Interviewer: A cysteine lies on a strand of our target, a GIY-YIG domain-containing protein from Pseudomonadota, in a patch it shares with a valine and a threonine. Facing it is an 86-residue minibinder.

The target sequence is MEQHTIILNWEGPFTLEEVLENKQKSNGLYIITGKGKYERDLDIQYCGITEGSFYNRLKNHHKASLVTREQEIWLAKAEYPAEATRTFLEKAESIIVYFWQPNLNDRKKVYPPTPITLVNKWYKTDGSPRLRQHPIMKNLADVLCWDGEMWRTGNLSVYDN

The starting binder is MILLSVEANGSTLEIYEDETQFEVALALKIFFKDNGWKAEETIEYVKELAEKQSKEIRKFLPPVIKLLEVLYGDDDDGGFFFFRRR

The two are predicted to dock like this:
């Protein structure tokens, strides 16, 4: 039975300005969180990928412009597999979009992906591990396993609070 | 169907073909930790075991080994629970 295991190192939250000031970061996934114009609740709004720089992907991003309040950006790079090919990034995007249903994603929301284990490791913008659960992390569990029939979620650590 | 079996101190853990790689890694960690093995011993054993397996099992196990490394990097156990996504 073919399975995929994906381990992502998430760094955030960034403002869009902070992302645009750092042209070096590239080749991974991003999540845009926040509120649209009339929304009351903070939510995951969009998940995307880039093989190039996050700067180029986000500098004129139409979906980002729809997140007008409390906008924050999270950036991820693959820890495993070590090679972040487009196919690999697309698989990670698919499980994230299907499971978390970001408001502004139009595709990949109806049919579940192939079996995947996704591990998310959460870091502050200075590269240190997060010890307290950020509000967005409660919606993005550390571990998400899809076996084709059942989802399992959980955390690698017990977070403070 | 049993994918492979491992043994320690007279105890046996059977691993089934339909388990996710994360579940397998977690089961291996718990099994060997309960039998007194340290992280490095367990990871090396699984690497050596993998080399003796069929081609399909050898493909299955490298992600399991990486997940073991992740699991040993955290000393605390979180919680895992099941649900069907609609």
């Amino acid at each position: 039975m073919e399975q995929h295991t994906i381990i992502l190192n998430w760094e955030g939250p960034f403002t869009l300005e902070e992302v645009l000031e750092n042209k070096q970061k590239s080749n991974g996934l991003y999540i845009i969180t926040g509120k649209g114009k009339y929304e009351r609740d903070l939510d995951i709004q969009y998940c995307g990928i880039t093989e190039g720089s996050f700067y180029n992907r986000l500098k004129n991003h139409h979906k980002a412009s729809l997140v007008t309040r409390e906008q924050e950006i999270w950036l991820a790079k693959a820890e495993y597999p070590a090679e972040a090919t487009r196919t690999f990034l697309e698989k990670a995007e698919s499980i994230i979009v299907y499971f978390w249903q970001p408001n502004l994603n139009d595709r990949k929301k109806v049919y579940p992906p192939t079996p995947i284990t996704l591990v998310n490791k959460w870091y502050k913008t200075d590269g240190s591990p997060r010890l307290r659960q950020h509000p967005i992390m409660k919606n993005l569990a550390d571990v998400l396993c899809w076996d084709g029939e059942m989802w399992r979620t959980g955390n690698l650590s017990v977070y403070d609070n | 169907m049993i994918l492979l079996s491992v043994e320690a101190n007279g105890s046996t853990l059977e691993i089934y073909e339909d388990e996710t790689q994360f579940e397998v890694a977690l089961a291996l960690k718990i099994f060997f930790k309960d039998n007194g093995w340290k992280a490095e011993e367990t990871i090396e054993y699984v690497k050596e075991l993998a080399e003796k397996q069929s081609k399909e099992i050898r493909k299955f196990l490298p992600p399991v080994i990486k997940l073991l490394e992740v699991l040993y990097g955290d000393d605390d156990d979180g919680g895992f629970f099941f649900f069907r996504r609609r």

How do they meet?

Designer: The binder's Phe22 rests on that patch, the target's Cys145, Val143 and Thr117. Its third helix lies across target Thr5, Ile7 and Tyr80, and its tail pairs with the target backbone between Trp151 and Asn155. All structures and outcomes here are predictions, with no measurements behind them.

Interviewer: Each step makes substitutions in the parent sequence, the best binder so far. Rate Lys66→Glu + Phe82→Tyr + Phe83→His.

Designer: Harmful, most likely. In helix 3, Lys66 forms a salt bridge with target Glu79, whereas glutamate puts like charges together. In the tail, Tyr82 keeps target Arg152 but loses Met150, and His83 keeps the backbone bond to target Trp151 without phenylalanine's packing. Any of these could contribute.

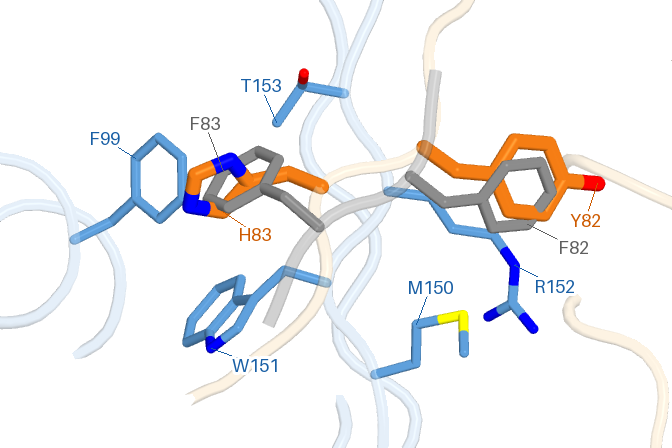
Phe83→His and Phe82→Tyr near Phe99, Trp151 and Arg152, with old side chains gray, new ones orange and target residues blue. In every panel, a dashed line is a polar contact in that particular model; some don't hold up in repeat predictions, and the text doesn't count them.

Interviewer: Describe the change in predicted affinity from Phe22→Met + Lys66→Met + Asp77→His.

Designer: It falls sharply, and the binder cannot be placed reliably. The helix 1 ring on the cysteine patch and the charge at 66 go together, so I cannot divide the blame. Asp77, in a loop, only grazes the target.

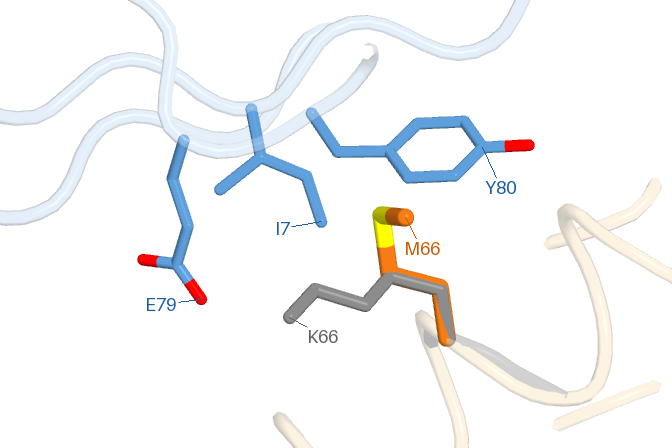
Lys66→Met, laid onto the earlier pose, with target Ile7, Glu79 and Tyr80.

Interviewer: Explain what Phe83→His does alone.

Designer: It leaves predicted binding about unchanged, so the parent stays. Phe83, on the tail's strand, packs against target Phe99, Trp151 and Thr153. Histidine finds no lasting contact, but the binder shifts and its Phe22 gains target Leu156, which may compensate.

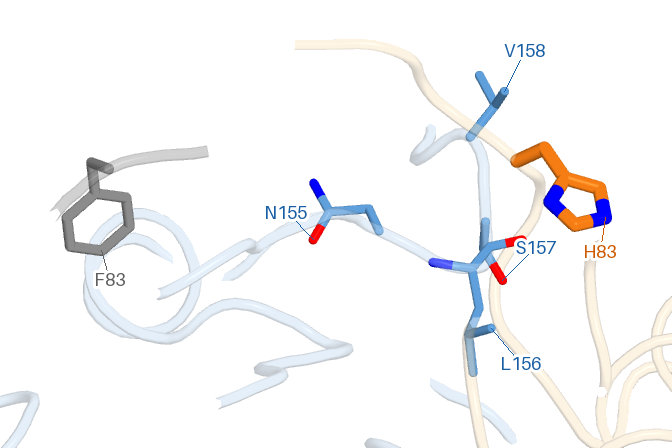
Phe83→His, with the old binder laid onto the new pose, near target Asn155, Leu156 and Ser157.

Interviewer: True or false: with Phe82→Tyr, the binder is expected to bind less well than the parent.

Designer: False; it is predicted to bind about as well, and the parent stays. This loop residue trades packing on target Met150 and Arg152 for a backbone bond to Thr153, previously made by binder Phe81. Since both tail substitutions are tolerated singly, Lys66→Glu becomes the suspect in the first step, though a combined effect remains possible.

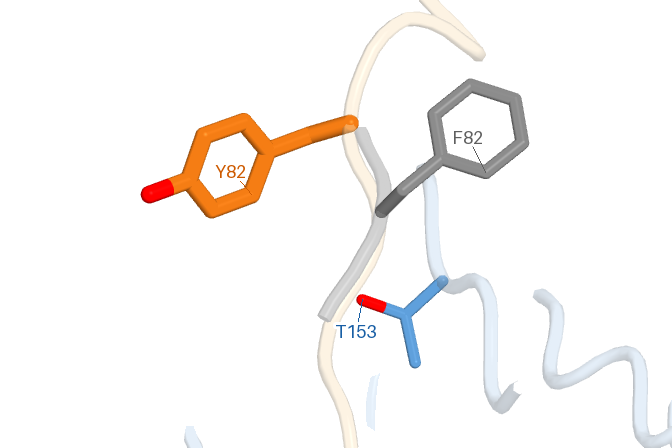
Phe82→Tyr, with the old binder laid onto the new pose, beside target Thr153.

Interviewer: Rate Phe22→Gly.

Designer: Very harmful, most likely, with no dependable pose left. Glycine has no side chain to cover target Thr117, Val143 and Cys145, and it can also loosen a helix. I infer that this patch needs a hydrophobic anchor.

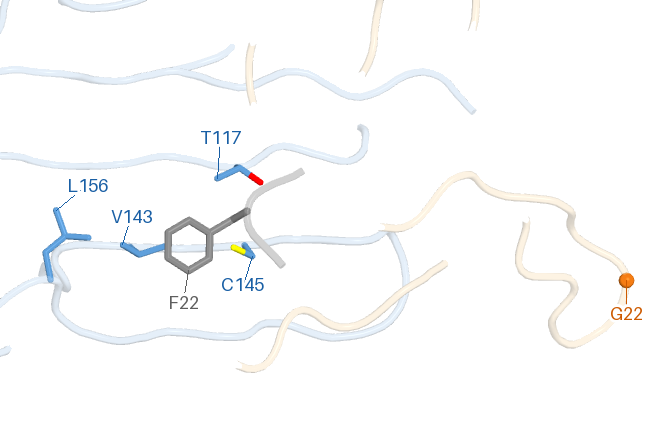
Phe22→Gly, laid onto the earlier pose, with target Thr117, Val143 and Cys145.

Interviewer: Describe the predicted effect of Phe22→Trp + Leu67→Thr + Phe80→Leu.

Designer: Predicted affinity drops steeply, and the docking becomes uncertain. Tryptophan may crowd the patch. Threonine offers less nonpolar surface than Leu67, which lies on target Thr5 and Ile7, and leucine shrinks the loop residue covering target Val143, Thr153 and Gly154. These effects cannot be separated.

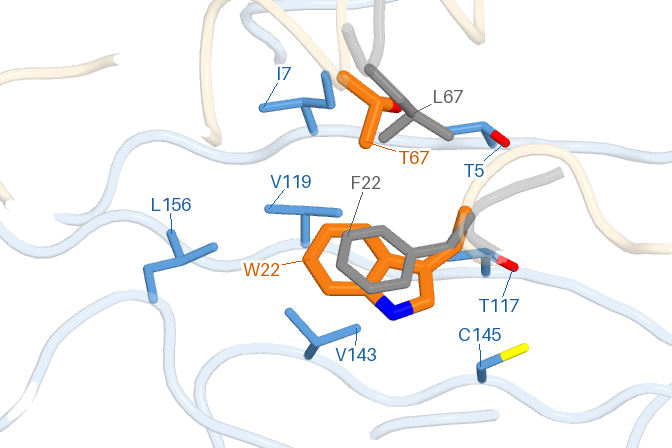
Phe22→Trp and Leu67→Thr with target Thr5, Ile7, Val143 and Cys145.

Interviewer: Explain what Phe82→Lys does.

Designer: It impairs predicted binding. The packing on target Met150 and Arg152 disappears, and lysine merely brushes Gly154 and Asn155. The binder shifts, costing its Phe22 and Phe80 some contacts too. Since tyrosine is tolerated, the tail may need a ring here, or a positive charge may sit poorly near that arginine.

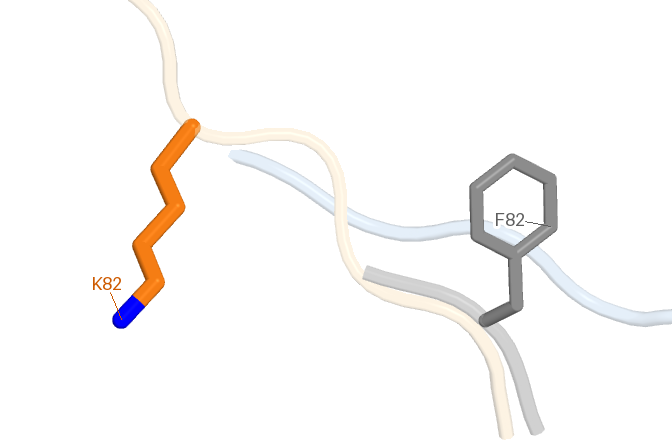
Phe82→Lys, with the old binder laid onto the new pose.

Interviewer: True or false: with Gln21→Met + Phe22→Leu + Pro62→Ile, the binder is expected to bind less well than the parent.

Designer: False; it is predicted to bind better, and this becomes the parent sequence. In helix 1, Met21 keeps its contacts with target Gln3 but gives up a hydrogen bond to Thr5. Leu22 still covers target Val143 and Cys145, while binder Leu67 picks up Thr117. In helix 3, Ile62 packs against target Tyr80, which proline hardly reaches. Better nonpolar fit is plausible, but the credit belongs to the set.

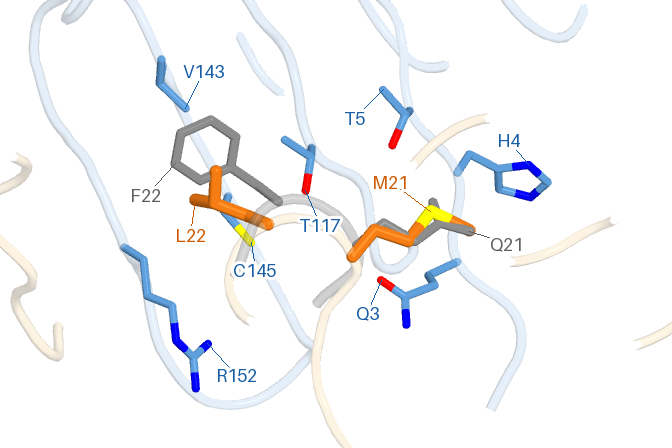
Phe22→Leu and Gln21→Met with target Gln3, Thr5, Val143 and Cys145.

Interviewer: Rate Phe83→His on this parent.

Designer: Beneficial, most likely, and it is carried forward. In this parent, Phe83 only skims target Arg152. Histidine makes a backbone bond to target Thr153, while binder Arg85 gains one to Trp151 and Arg84 meets Met150, though it also nears the like-charged Arg152. The strand seems to pair better, so a previously neutral substitution can help in a new setting.

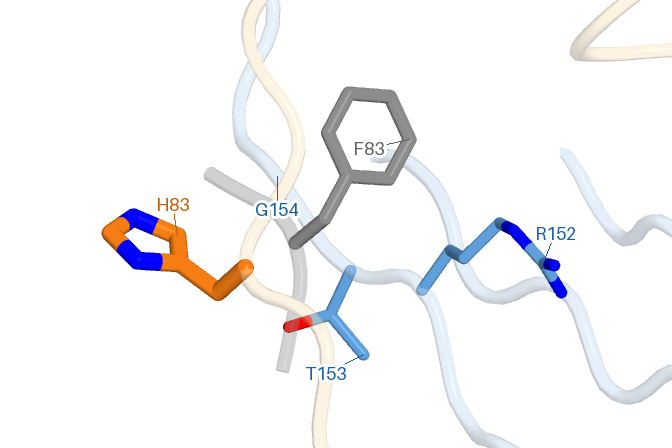
Phe83→His beside target Arg152, Thr153 and Gly154.

Interviewer: Describe the change in predicted affinity from Leu22→Met + Phe80→Leu + Arg85→Ala.

Designer: It falls a long way. Met22 holds target Val143 but loses Cys145, and Leu80 loses Asn155. On the strand, Ala85 touches target Trp151 but lacks arginine's backbone bond to it and its packing on Phe99. Several contacts thin out at once, and no single cause emerges.

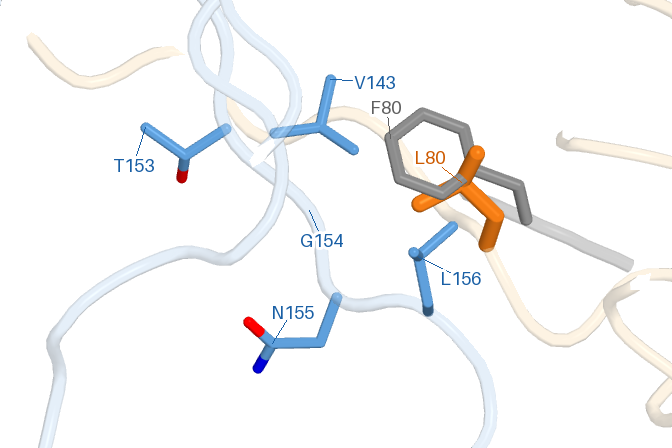
Phe80→Leu with target Val143, Gly154 and Asn155.

Interviewer: Explain what Ile62→Val + Phe80→Tyr + Arg86→Tyr does.

Designer: It leaves modelled binding much the same, and the parent stays. The smaller Val62 still reaches target Tyr80. The binder's new tyrosine at 80 largely lets go of the target, while the terminal residue moves from target Met150 to Trp151. Binder His83 loses its backbone bond but gains target Met150, so gains and losses may cancel.

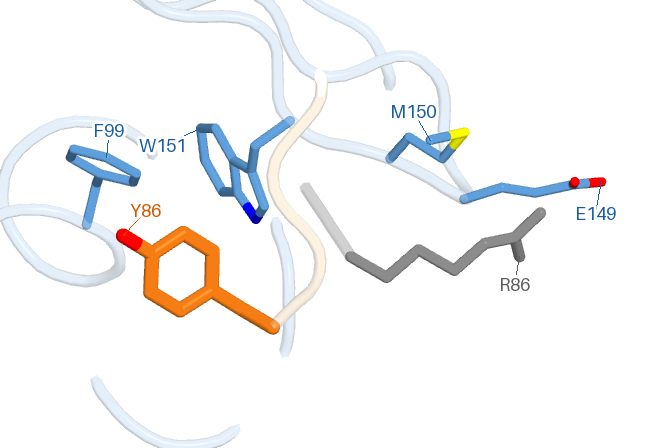
Arg86→Tyr near target Phe99, Met150 and Trp151.

Interviewer: True or false: with Phe60→Leu, the binder is expected to bind less well than the parent.

Designer: True, and by a large predicted margin. Phe60, in helix 3, scarcely meets target Gln3, and leucine has no stable contact, so direct contacts explain little. However, binder Met21 loses its backbone bond to target Gln3, and Leu67 loses Thr117. The ring may help hold the binder's helices in position.

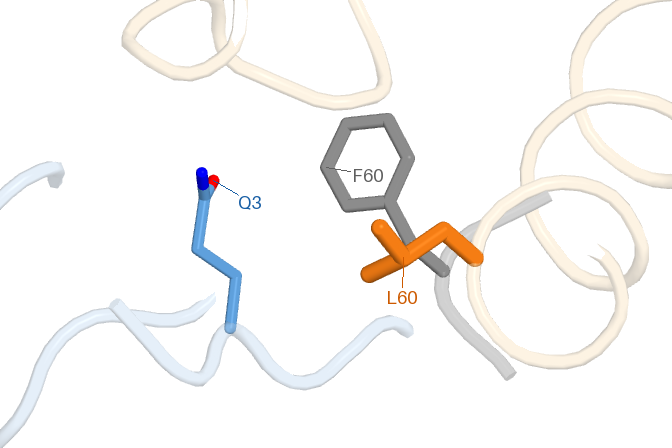
Phe60→Leu near target Gln3.

Interviewer: Rate Glu19→Phe + Met21→Ser + Arg84→Gln.

Designer: Strongly harmful, most likely, and no trustworthy complex emerges. Glu19, in a loop, and Met21 both hydrogen-bond to target Gln3 through the backbone, and serine is short for replacing methionine's packing. Gln84 removes a positive charge near target Arg152, but any benefit is hidden in the combination.

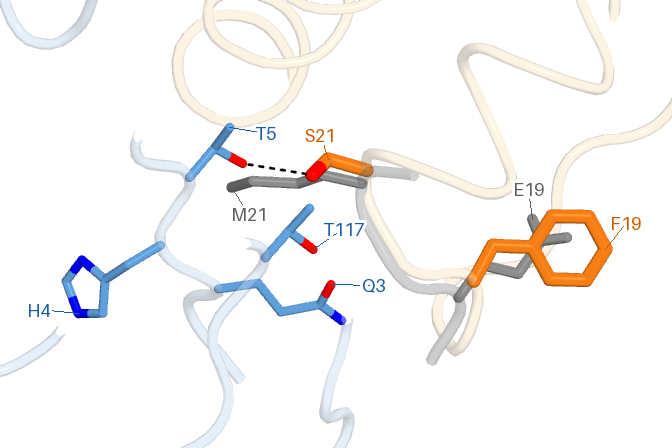
Met21→Ser and Glu19→Phe with target Gln3, His4 and Thr5.

Interviewer: Describe the predicted effect of Glu23→Lys + Phe80→Tyr + His83→Asp.

Designer: Predicted affinity falls heavily. Glu23, in helix 1, forms a salt bridge with target Arg152, which lysine cannot. Asp83 pairs with that arginine instead but loses the backbone bond to Thr153, and the tyrosine at 80 moves off target Val143 toward Val158. The new salt bridge apparently cannot offset the other changes.

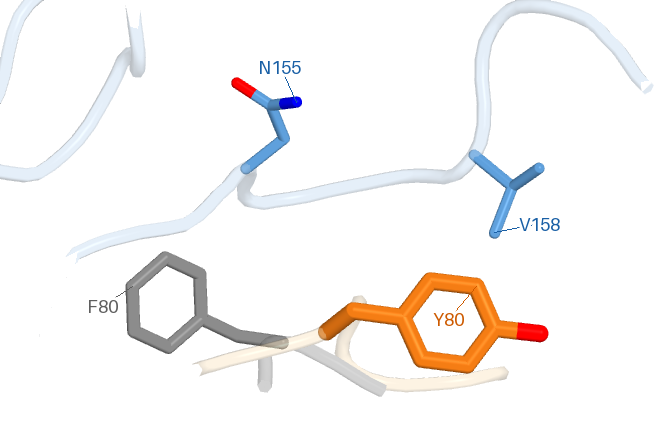
Phe80→Tyr, with the old binder laid onto the new pose, beside target Asn155 and Val158.

Interviewer: Explain what Leu22→Tyr does.

Designer: It severely impairs predicted binding, leaving the binder's placement unresolved. Leucine fits against target Val143 and Cys145. Phenylalanine also sits there in the starting design, so the likely trouble is tyrosine's hydroxyl, which adds length and polarity at a nonpolar patch.

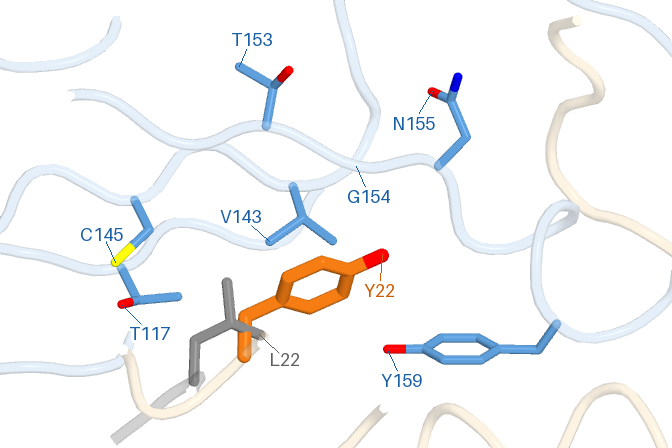
Leu22→Tyr with target Thr117, Val143 and Cys145.

Interviewer: True or false: with Pro63→Ile, the binder is expected to bind less well than the parent.

Designer: True; predicted binding is far weaker, with no convincing pose. Pro63 nestles against target Thr5 and Tyr80. Its compact ring also constrains the backbone of helix 3, so isoleucine may upset either the fit or the local shape.

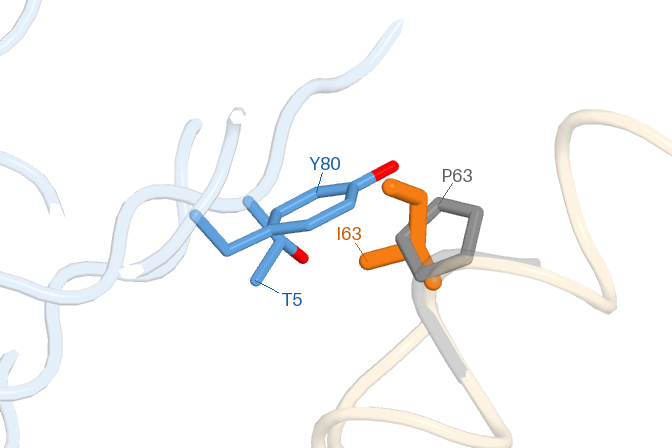
Pro63→Ile, laid onto the earlier pose, with target Thr5 and Tyr80.

Interviewer: Rate Phe81→Lys.

Designer: Beneficial, most likely, and it joins the parent sequence. Both side chains only graze the target around Thr153 and Gly154, and binder Arg84 even loses target Met150, so contacts do not explain the gain. Perhaps this loop position faces water, which suits lysine.

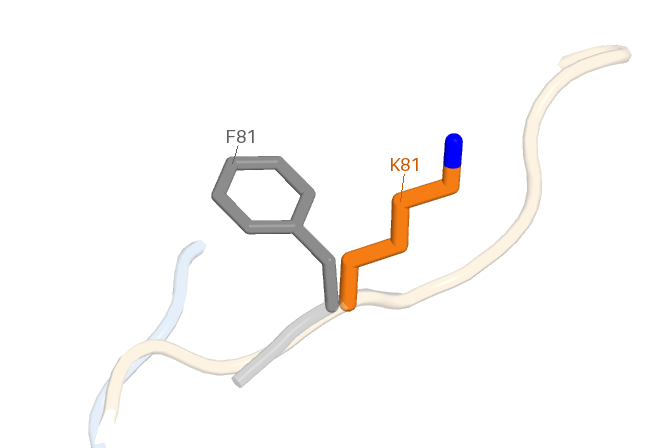
Phe81→Lys in the binder, with no target residue close enough to be drawn.

Interviewer: Describe the change in predicted affinity from Pro63→Ala + Phe80→Asn + Arg84→Glu.

Designer: It falls greatly, and the pose is in doubt. Alanine removes the proline ring, and polar asparagine replaces a phenylalanine now spanning target Val143, Gly154, Asn155 and Leu156. Glu84 could in principle suit target Arg152, but its effect is not isolated.

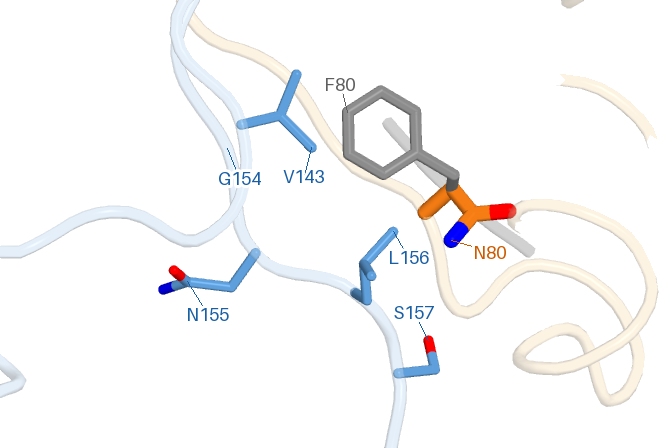
Phe80→Asn with target Val143, Gly154, Asn155 and Leu156.

Interviewer: Which design comes out best overall?

Designer: The one carrying Gln21→Met + Phe22→Leu + Pro62→Ile + Phe81→Lys + Phe83→His. It is predicted to bind far better than the start, with a confidently modelled interface.

Its sequence is MILLSVEANGSTLEIYEDETMLEVALALKIFFKDNGWKAEETIEYVKELAEKQSKEIRKFLIPVIKLLEVLYGDDDDGGFKFHRRR

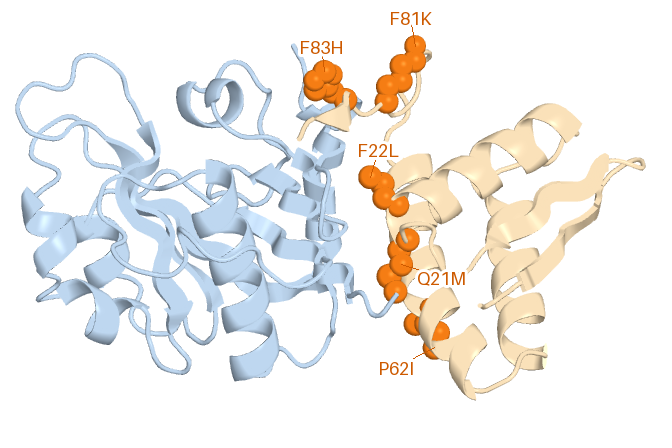
The final complex, with the target pale blue, the binder pale orange and the side chains that differ from the start as orange spheres.

Interviewer: What does this target want from a binder?

Designer: The predictions favor a well-fitted hydrophobic residue at binder position 22, on target Val143 and Cys145. Leucine and phenylalanine both serve, whereas glycine and tyrosine fare badly. Along helix 3, they favor Pro63 and a branched nonpolar residue at 62 against target Tyr80, with Phe60 apparently supporting the fold. The best design also keeps Met21 on target Gln3, Leu67 on Thr5 and Thr117, and Glu23 paired with Arg152.

In the tail, they favor backbone pairing from His83 and Arg85 to target Thr153 and Trp151, an aromatic ring at 82 and lysine at the little-used position 81. Phe80 stays on target Val143, though its replacements come only in combinations. They argue against lysine at 82, leucine at 60, isoleucine at 63 and, less certainly, a negative charge at 66 beside target Glu79.